# Side-chain swaps in an antibody Fv against a BrnT family toxin

The target is a BrnT family toxin from Acidobacteriota: MFDWDRSNLRKIRAHRIKREEVEQALFNDPIPVYEQDVEGERRYVYYGETYAGRLLAVIVTERGDNIRVVTAYDLDAGQRRDYFERRAQGE

The starting Fv, numbered sequentially along each chain, is: VH: EVQLQQSGAELVKPGSSVKISCKTSGDSYTFYQTNWVKQSHGKSLEWIGNILPDSGTTRYNQKFKGKATLTVDKSSSTAYIQLNSLTSEDSAVYYCARTRLKLSTRLIFIVDYWGQGTTLTVSS VL: DIVMTQSPASLSASVGDTVTITCRASEFIESFLTWYQQKQGGSPQLLVYAASNLADAVPSRFSGSGSGTQFSLKINRLQPEDFGTYYCQHQDPGRLAFGGGTKLEIK

Folding the sequences together gives this model.
């Protein structure tokens, strides 16, 4: 469940990303990249592809039973290679 | 408790169209993907497509492109499937089913709730 | 596309028996396999997700196992309410792939 508010919408808009693109990337079999703890909050980083083919990193956390998007951004050249290499390995 | 309530059974003529509804209730913070699934009498389950309730973005099984159109009314938490150019082969039970996300080492997709089904009979 | 193959297609058993139903994926799917139960006249109901996690309110006599391409659903001490059809399912790039089902009938 996505928890959209002024704060996280501002973050993705700064990268010129629409919330629908983030949602598509998360529902399009995203690849897990890493997990991290930030000030007691577990964060999950996924690489995902929108239906139009845009490659995003999406950072999410749990909030109760819901999922909250922390931020999202376009993959750079090295991250795009990592994405395609992982897909080729069956990820 | 989450419930998916579908519209009632339909008896229609060949060549016509029908629109089946699926209303979600019982959860104030639900983000989900609504799937539509066809089950021909006594046969296996066949995925038609899905729709994101917030954006209305759709994905279709290639077999059903042109046959099915998925829409959503976000304000009423209601998803719809429209089936066009009906033939007797479209006679089936149609289900809506909800996919939610579970965070883990890998993002897990769980189809956790199903509607009661809507029987469509296309009589010649 | 990933093909899910269930066996057996049908199975007769008595109340109190233990049965095992299998599901094969045509490709490696790790542990991302779901089991559903459909009783006659009803809709499918979630039973097991991620190969081995029981859904809420599912009795502990049900257990799922497996990973990769081979998966099993085991039902201990069958009860009258366990008879019906069981489906396995995998979500493959934004779509659902269902097995053909296993009908569990009273002997």
């Amino acid at each position: 469940m996505f928890d959209w508010d002024r704060s996280n919408l501002r973050k993705i808009r700064a990268h010129r990303i629409k919330r629908e693109e983030v949602e598509q990337a998360l529902f399009n079999d995203p690849i897990p990249v890493y997990e991290q703890d930030v000030e007691g909050e577990r964060r999950y980083v996924y690489y995902g592809e929108t239906y139009a083919g845009r490659l995003l990193a999406v950072i999410v956390t749990e909030r109760g039973d819901n999922i909250r998007v922390v931020t999202a951004y376009d993959l750079d050249a090295g991250q795009r290679r990592d994405y395609f290499e992982r897909r080729a390995q069956g990820e | 408790e989450v419930q998916l309530q579908q519209s009632g059974a339909e008896l229609v003529k060949p060549g016509s169209s029908v629109k089946i509804s699926c209303k979600t209730s019982g959860d104030s913070y639900t983000f989900y993907q609504t799937n539509w699934v066809k089950q021909s009498h006594g046969k296996s389950l066949e995925w038609i497509g899905n729709i994101l309730p917030d954006s209305g973005t759709t994905r279709y099984n290639q077999k059903f492109k042109g046959k099915a159109t998925l829409t959503v009314d976000k304000s009423s938490s209601t998803a719809y499937i429209q089936l066009n150019s009906l033939t007797s082969e479209d006679s089936a039970v149609y289900y809506c089913a909800r996919t939610r996300l579970k965070l883990s080492t890998r993002l897990i997709f769980i189809v956790d709730y199903w509607g009661q089904g809507t029987t469509l009979t296309v009589s010649s | 596309d990933i093909v899910m193959t269930q066996s057996p297609a049908s199975l007769s058993a008595s109340v109190g028996d233990t049965v095992t139903i299998t599901c094969r994926a045509s490709e490696f799917i790790e542990s991302f396999l779901t089991w559903y139960q459909q009783k006659q006249g009803g809709s499918p109901q979630l039973l097991v997700y991620a190969a081995s996690n029981l859904a809420d309110a599912v009795p502990s006599r049900f257990s799922g196992s497996g990973s990769g391409t081979q998966f099993s659903l085991k039902i201990n001490r069958l009860q009258p309410e366990d008879f019906g059809t069981y489906y396995c399912q995998h979500q493959d790039p934004g779509r659902l792939a269902f097995g053909g089902g296993t009908k569990l009938e009273i002997k």

All structures and outcomes here are computed predictions, with no laboratory measurement behind them.

## 1. VH Leu103 and Ser104

In this model, swapping VH Leu103 to His and VH Ser104 to Glu appears to leave the binder worse at binding than the starting design, our first reference. In CDR-H3, VH Leu103 lies against the target's Tyr44, Val60, Thr61, Glu62 and Ile67, while VH Ser104 grazes Tyr44. (Residues without a VH or VL label belong to the target.) The mutant cannot be placed reliably, so its contacts are unknown. Losing a well-seated hydrophobic side chain may be costly, but either swap could be responsible.

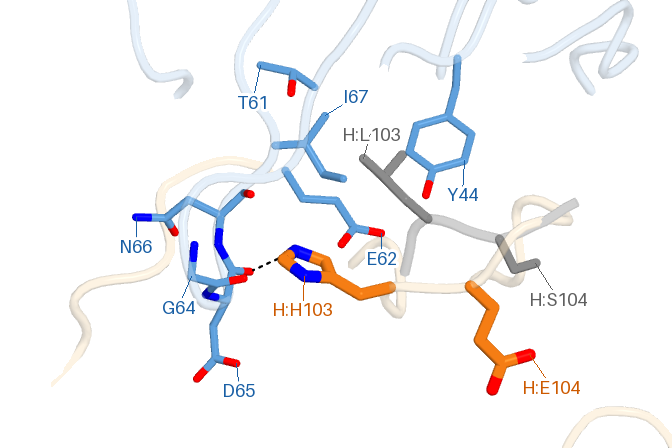
VH Leu103 to His and VH Ser104 to Glu near Tyr44, Glu62 and Ile67, with old side chains gray, new ones orange and target residues blue. Here and below, any dashes link polar atoms that lie close in one sampled model; the text follows the consensus of the predictions, so the two can differ.

## 2. VH Asp54

Predicted binding rises with VH Asp54 to Ser, in CDR-H2. The aspartate forms a salt bridge with Arg19 but also sits near the like-charged Glu23. Serine rests against Glu20, and the VH Leu103 backbone gains a hydrogen bond to Glu62. A small, neutral polar group plausibly suits this acidic helix well enough to repay the lost salt bridge. This mutant becomes the reference.

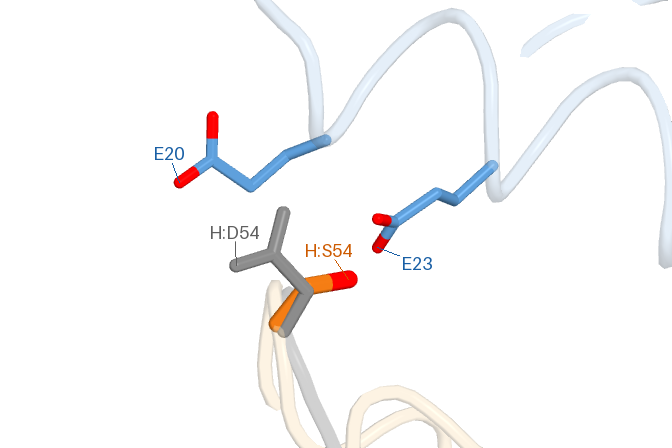
VH Asp54 to Ser beside Glu20 and Glu23, with the old binder laid onto the new pose.

## 3. VH Tyr29 and Ser55

Pairing VH Tyr29 to Ala with VH Ser55 to Arg gives a model probably indistinguishable from the reference. VH position 29, in CDR-H1, has no stable contact before or after. VH position 55 trades a hydrogen bond to Gln24 for a salt bridge with Glu49. The pose shifts, and VH Leu52 leaves Gln24 and Phe27, so gains and losses may cancel. Neither swap is kept.

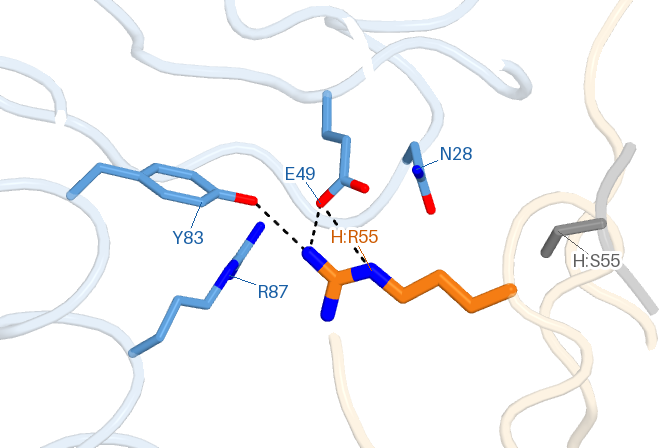
VH Ser55 to Arg near Asn28 and Glu49, with the old binder laid onto the new pose.

## 4. VH Ser54 and Leu107

VH Ser54 to Tyr with VH Leu107 to Tyr appears to leave the modelled binder worse at binding. VH Tyr54 reaches Phe2, Trp4, Arg19 and Glu23. In CDR-H3, VH Tyr107 keeps Pro30 and gains Pro32, but gives up the leucine's contacts with Leu26 and Tyr46. New contacts evidently need not mean a better fit, though the two rings cannot be judged separately. The reference stands.

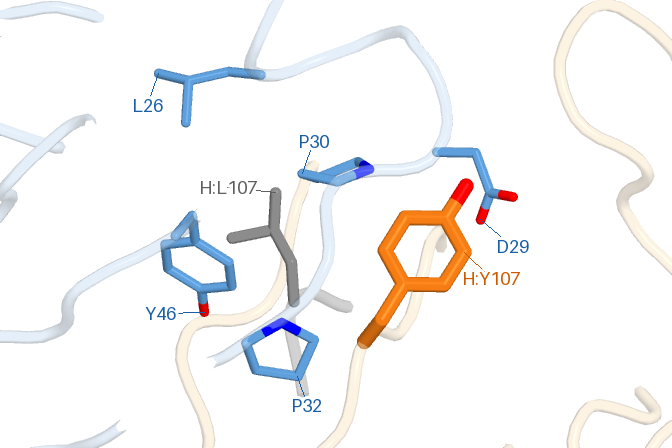
VH Leu107 to Tyr near Leu26, Pro30, Pro32 and Tyr46.

## 5. VH Asp27

Given VH Asp27 to Val, predicted binding stays level. The aspartate in CDR-H1 only brushes Met1, and valine makes no lasting contact, suggesting that this position lies at the fringe. The swap is dropped.

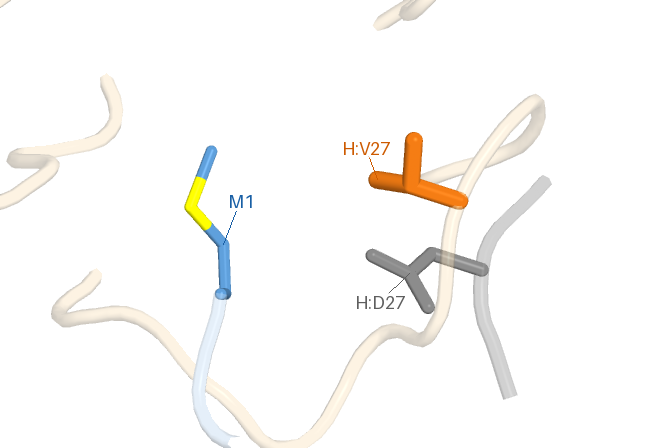
VH Asp27 to Val near Met1.

## 6. VH Leu52 and Ser104

With VH Leu52 to Met and VH Ser104 to Trp, the modelled complex is probably looser than the reference. Methionine retains Phe27 and Tyr51 but loses Gln24. Tryptophan scarcely reaches Glu62, and the serine's backbone hydrogen bond to Tyr46 disappears. VH Leu101 also leaves Phe2 and Ile67, so the bulky ring may be displacing CDR-H3, although methionine could share the blame. Both swaps are discarded.

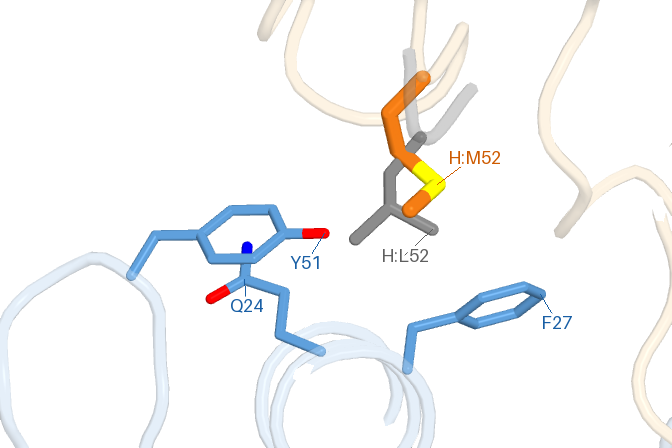
VH Leu52 to Met beside Gln24, Phe27 and Tyr51.

## 7. VH Ser54

In this model, VH Ser54 to Gly appears to weaken binding. Contact with Glu20 dwindles, and the hydrogen bond from VH Thr105 to Glu35 is lost. Glycine is also uncharged, so serine seems to offer more than neutrality, perhaps its hydroxyl or a less flexible backbone. Serine stays.

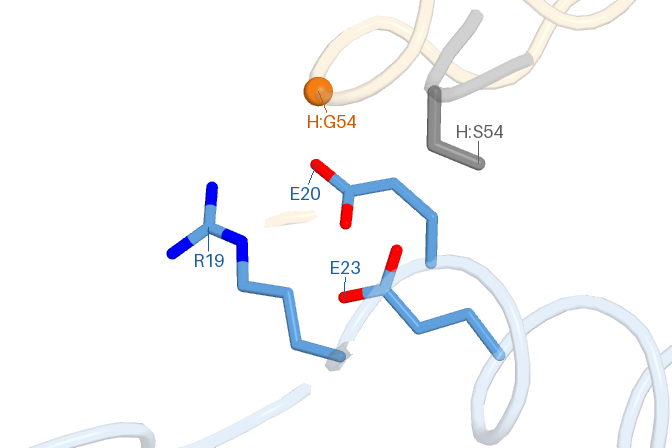
VH Ser54 to Gly near Arg19, Glu20 and Glu23.

## 8. VH Thr57 and Leu107

Computed binding rises with VH Thr57 to Ser and VH Leu107 to Ile. Serine keeps the threonine's contact with Tyr51 and adds a hydrogen bond to Gln24. Isoleucine lets go of Leu26 but holds Pro30 and Tyr46. Removing a methyl group may let the hydroxyl aim better, but neither swap is tested alone. Both enter the reference.

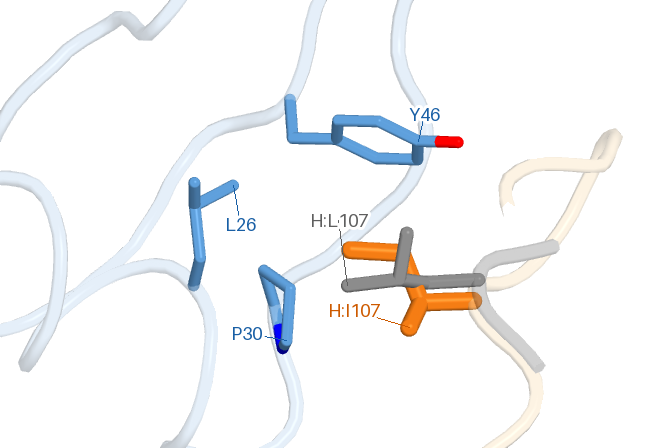
VH Leu107 to Ile near Leu26, Pro30 and Tyr46.

## 9. VH Lys102

VH Lys102 to Tyr is predicted to be probably looser than the reference. The lysine only skims Glu62, and tyrosine finds no stable partner. Next door, VH Leu103 loses its backbone hydrogen bond to Glu62 and VH Leu101 leaves Phe2. The cost may come from unsettling CDR-H3 or removing a positive charge near an acid. Lysine is retained.

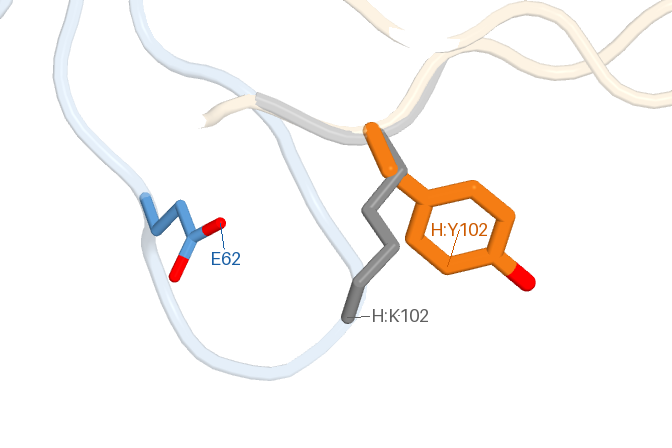
VH Lys102 to Tyr near Glu62.

## 10. VH Ser57 and Arg59

Swapping VH Ser57 to Arg and VH Arg59 to Ser appears to leave the modelled binder worse at binding. VH Arg57 still meets Tyr51 but lacks the hydrogen bond to Gln24. VH Ser59 reaches neither Asn28 nor Tyr51, both partners of the old arginine. CDR-H2 keeps its composition, so placement of these polar groups seems to matter. The reference is unchanged.

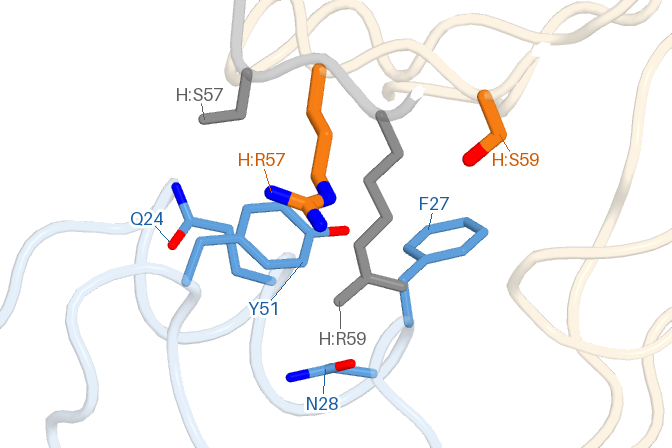
VH Ser57 to Arg and VH Arg59 to Ser near Gln24, Asn28 and Tyr51.

## 11. VH Gln33

Predicted binding drops sharply with VH Gln33 to Tyr, in CDR-H1. Both side chains touch Phe27, and tyrosine adds a hydrogen bond to Tyr51, while VH Ser55 loses its bond to Gln24. These contacts do not explain so large a fall; crowding beside Phe27 is one possibility. Glutamine stays.

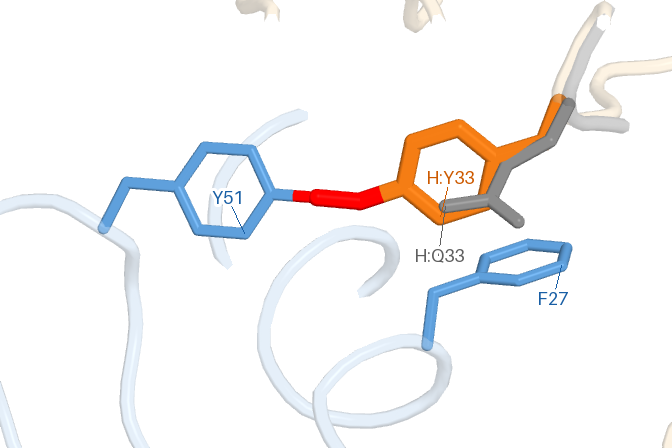
VH Gln33 to Tyr beside Phe27 and Tyr51.

## 12. VH Phe109

VH Phe109 to Tyr, in CDR-H3, gives a modelled complex probably tighter than the reference. The ring stays on Phe27 and now also meets Asp29, while the tyrosine hydrogen-bonds to the backbone of Leu26 and Asp29. The added hydroxyl likely satisfies exposed main-chain groups without sacrificing aromatic packing. This mutant becomes the reference.

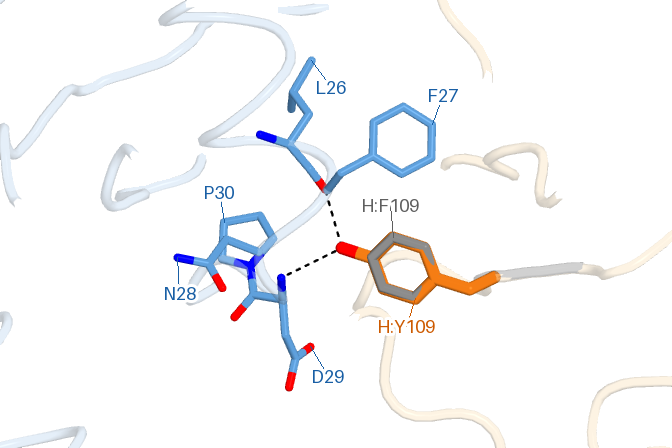
VH Phe109 to Tyr beside Leu26, Phe27 and Asp29.

## 13. VL Pro93

In this model, VL Pro93 to Arg appears to leave the binder no better or worse. The CDR-L3 proline rests against Phe27, Asn28 and Asp29. Arginine hydrogen-bonds to Asn28 and forms a salt bridge with Glu49, but approaches the like-charged Arg87. Repulsion and lost packing may offset the new bonds. Proline is kept.

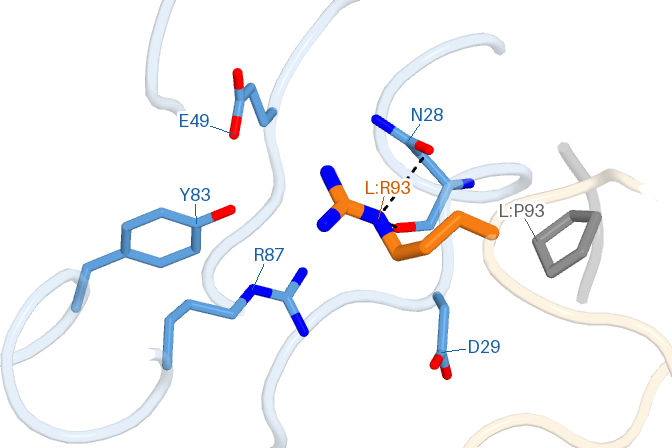
VL Pro93 to Arg near Asn28, Glu49 and Arg87, with the old binder laid onto the new pose.

## 14. VL Gln91

Given VL Gln91 to Tyr, also in CDR-L3, computed binding stays level. Glutamine has no stable contact, whereas tyrosine hydrogen-bonds to the Phe27 backbone. VL Pro93 loses its contact with Phe27, however, so the exchange may be even. The swap is not adopted.

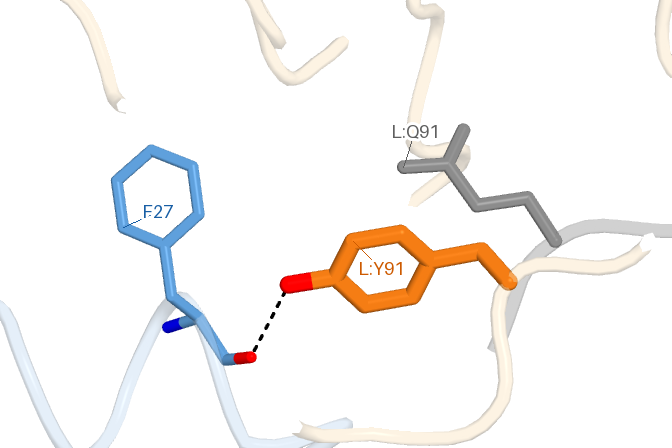
VL Gln91 to Tyr beside Phe27.

## 15. VH Arg106

With VH Arg106 to Leu, the predicted complex is probably looser than the reference. Both side chains lie against Pro32 from CDR-H3, but only arginine forms a salt bridge with Asp29. Losing that charge pair is the likeliest cause. Arginine stays.

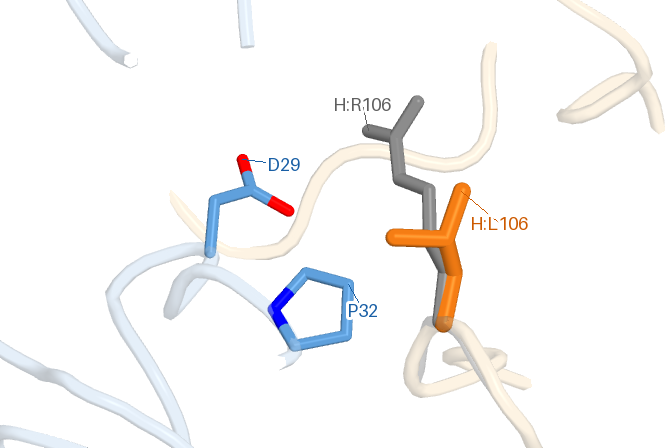
VH Arg106 to Leu beside Asp29 and Pro32.

## The best design

The best design is mutant 12, which carries VH Asp54 to Ser, VH Thr57 to Ser, VH Leu107 to Ile and VH Phe109 to Tyr. Its modelled interface is confident, and it is predicted to bind far better than the starting Fv.

Its sequence is: VH: EVQLQQSGAELVKPGSSVKISCKTSGDSYTFYQTNWVKQSHGKSLEWIGNILPSSGSTRYNQKFKGKATLTVDKSSSTAYIQLNSLTSEDSAVYYCARTRLKLSTRIIYIVDYWGQGTTLTVSS VL: DIVMTQSPASLSASVGDTVTITCRASEFIESFLTWYQQKQGGSPQLLVYAASNLADAVPSRFSGSGSGTQFSLKINRLQPEDFGTYYCQHQDPGRLAFGGGTKLEIK

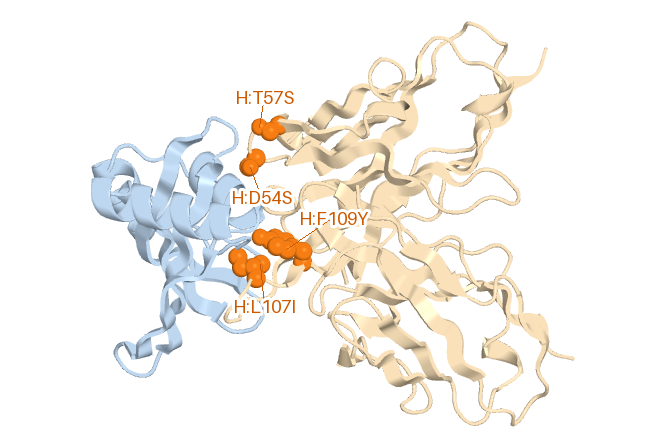
The whole final complex, with the target pale blue, the binder pale orange and side chains that differ from the start as orange spheres.

## What this target wants from a binder

The predictions favor an interface carried by CDR-H2 and CDR-H3 and centered on Phe27, which is surrounded by VH Gln33, VH Leu52, VH Leu101, VH Tyr109 and VL Pro93. VH position 109 does best with a ring whose hydroxyl can reach the target backbone. Aliphatic side chains appear to suit VH position 103, against the strands bearing Tyr44, Val60 and Ile67, and VH position 107, against Pro30 and Tyr46.

Along the helix bearing Glu20, Glu23 and Gln24, the models favor small hydroxyl side chains, with serines at VH positions 54, 55 and 57. Arginine fits where it has a partner, with VH Arg106 at Asp29 and VH Arg59 at Asn28.

The predictions argue against an acid or glycine at VH position 54 and against tyrosine at VH position 102 or, above all, VH position 33. Bulky or charged replacements at VH position 104 are also suspect, though tested only in pairs. New salt bridges and hydrogen bonds bring no predicted gain in the mutants that lose established packing to make them.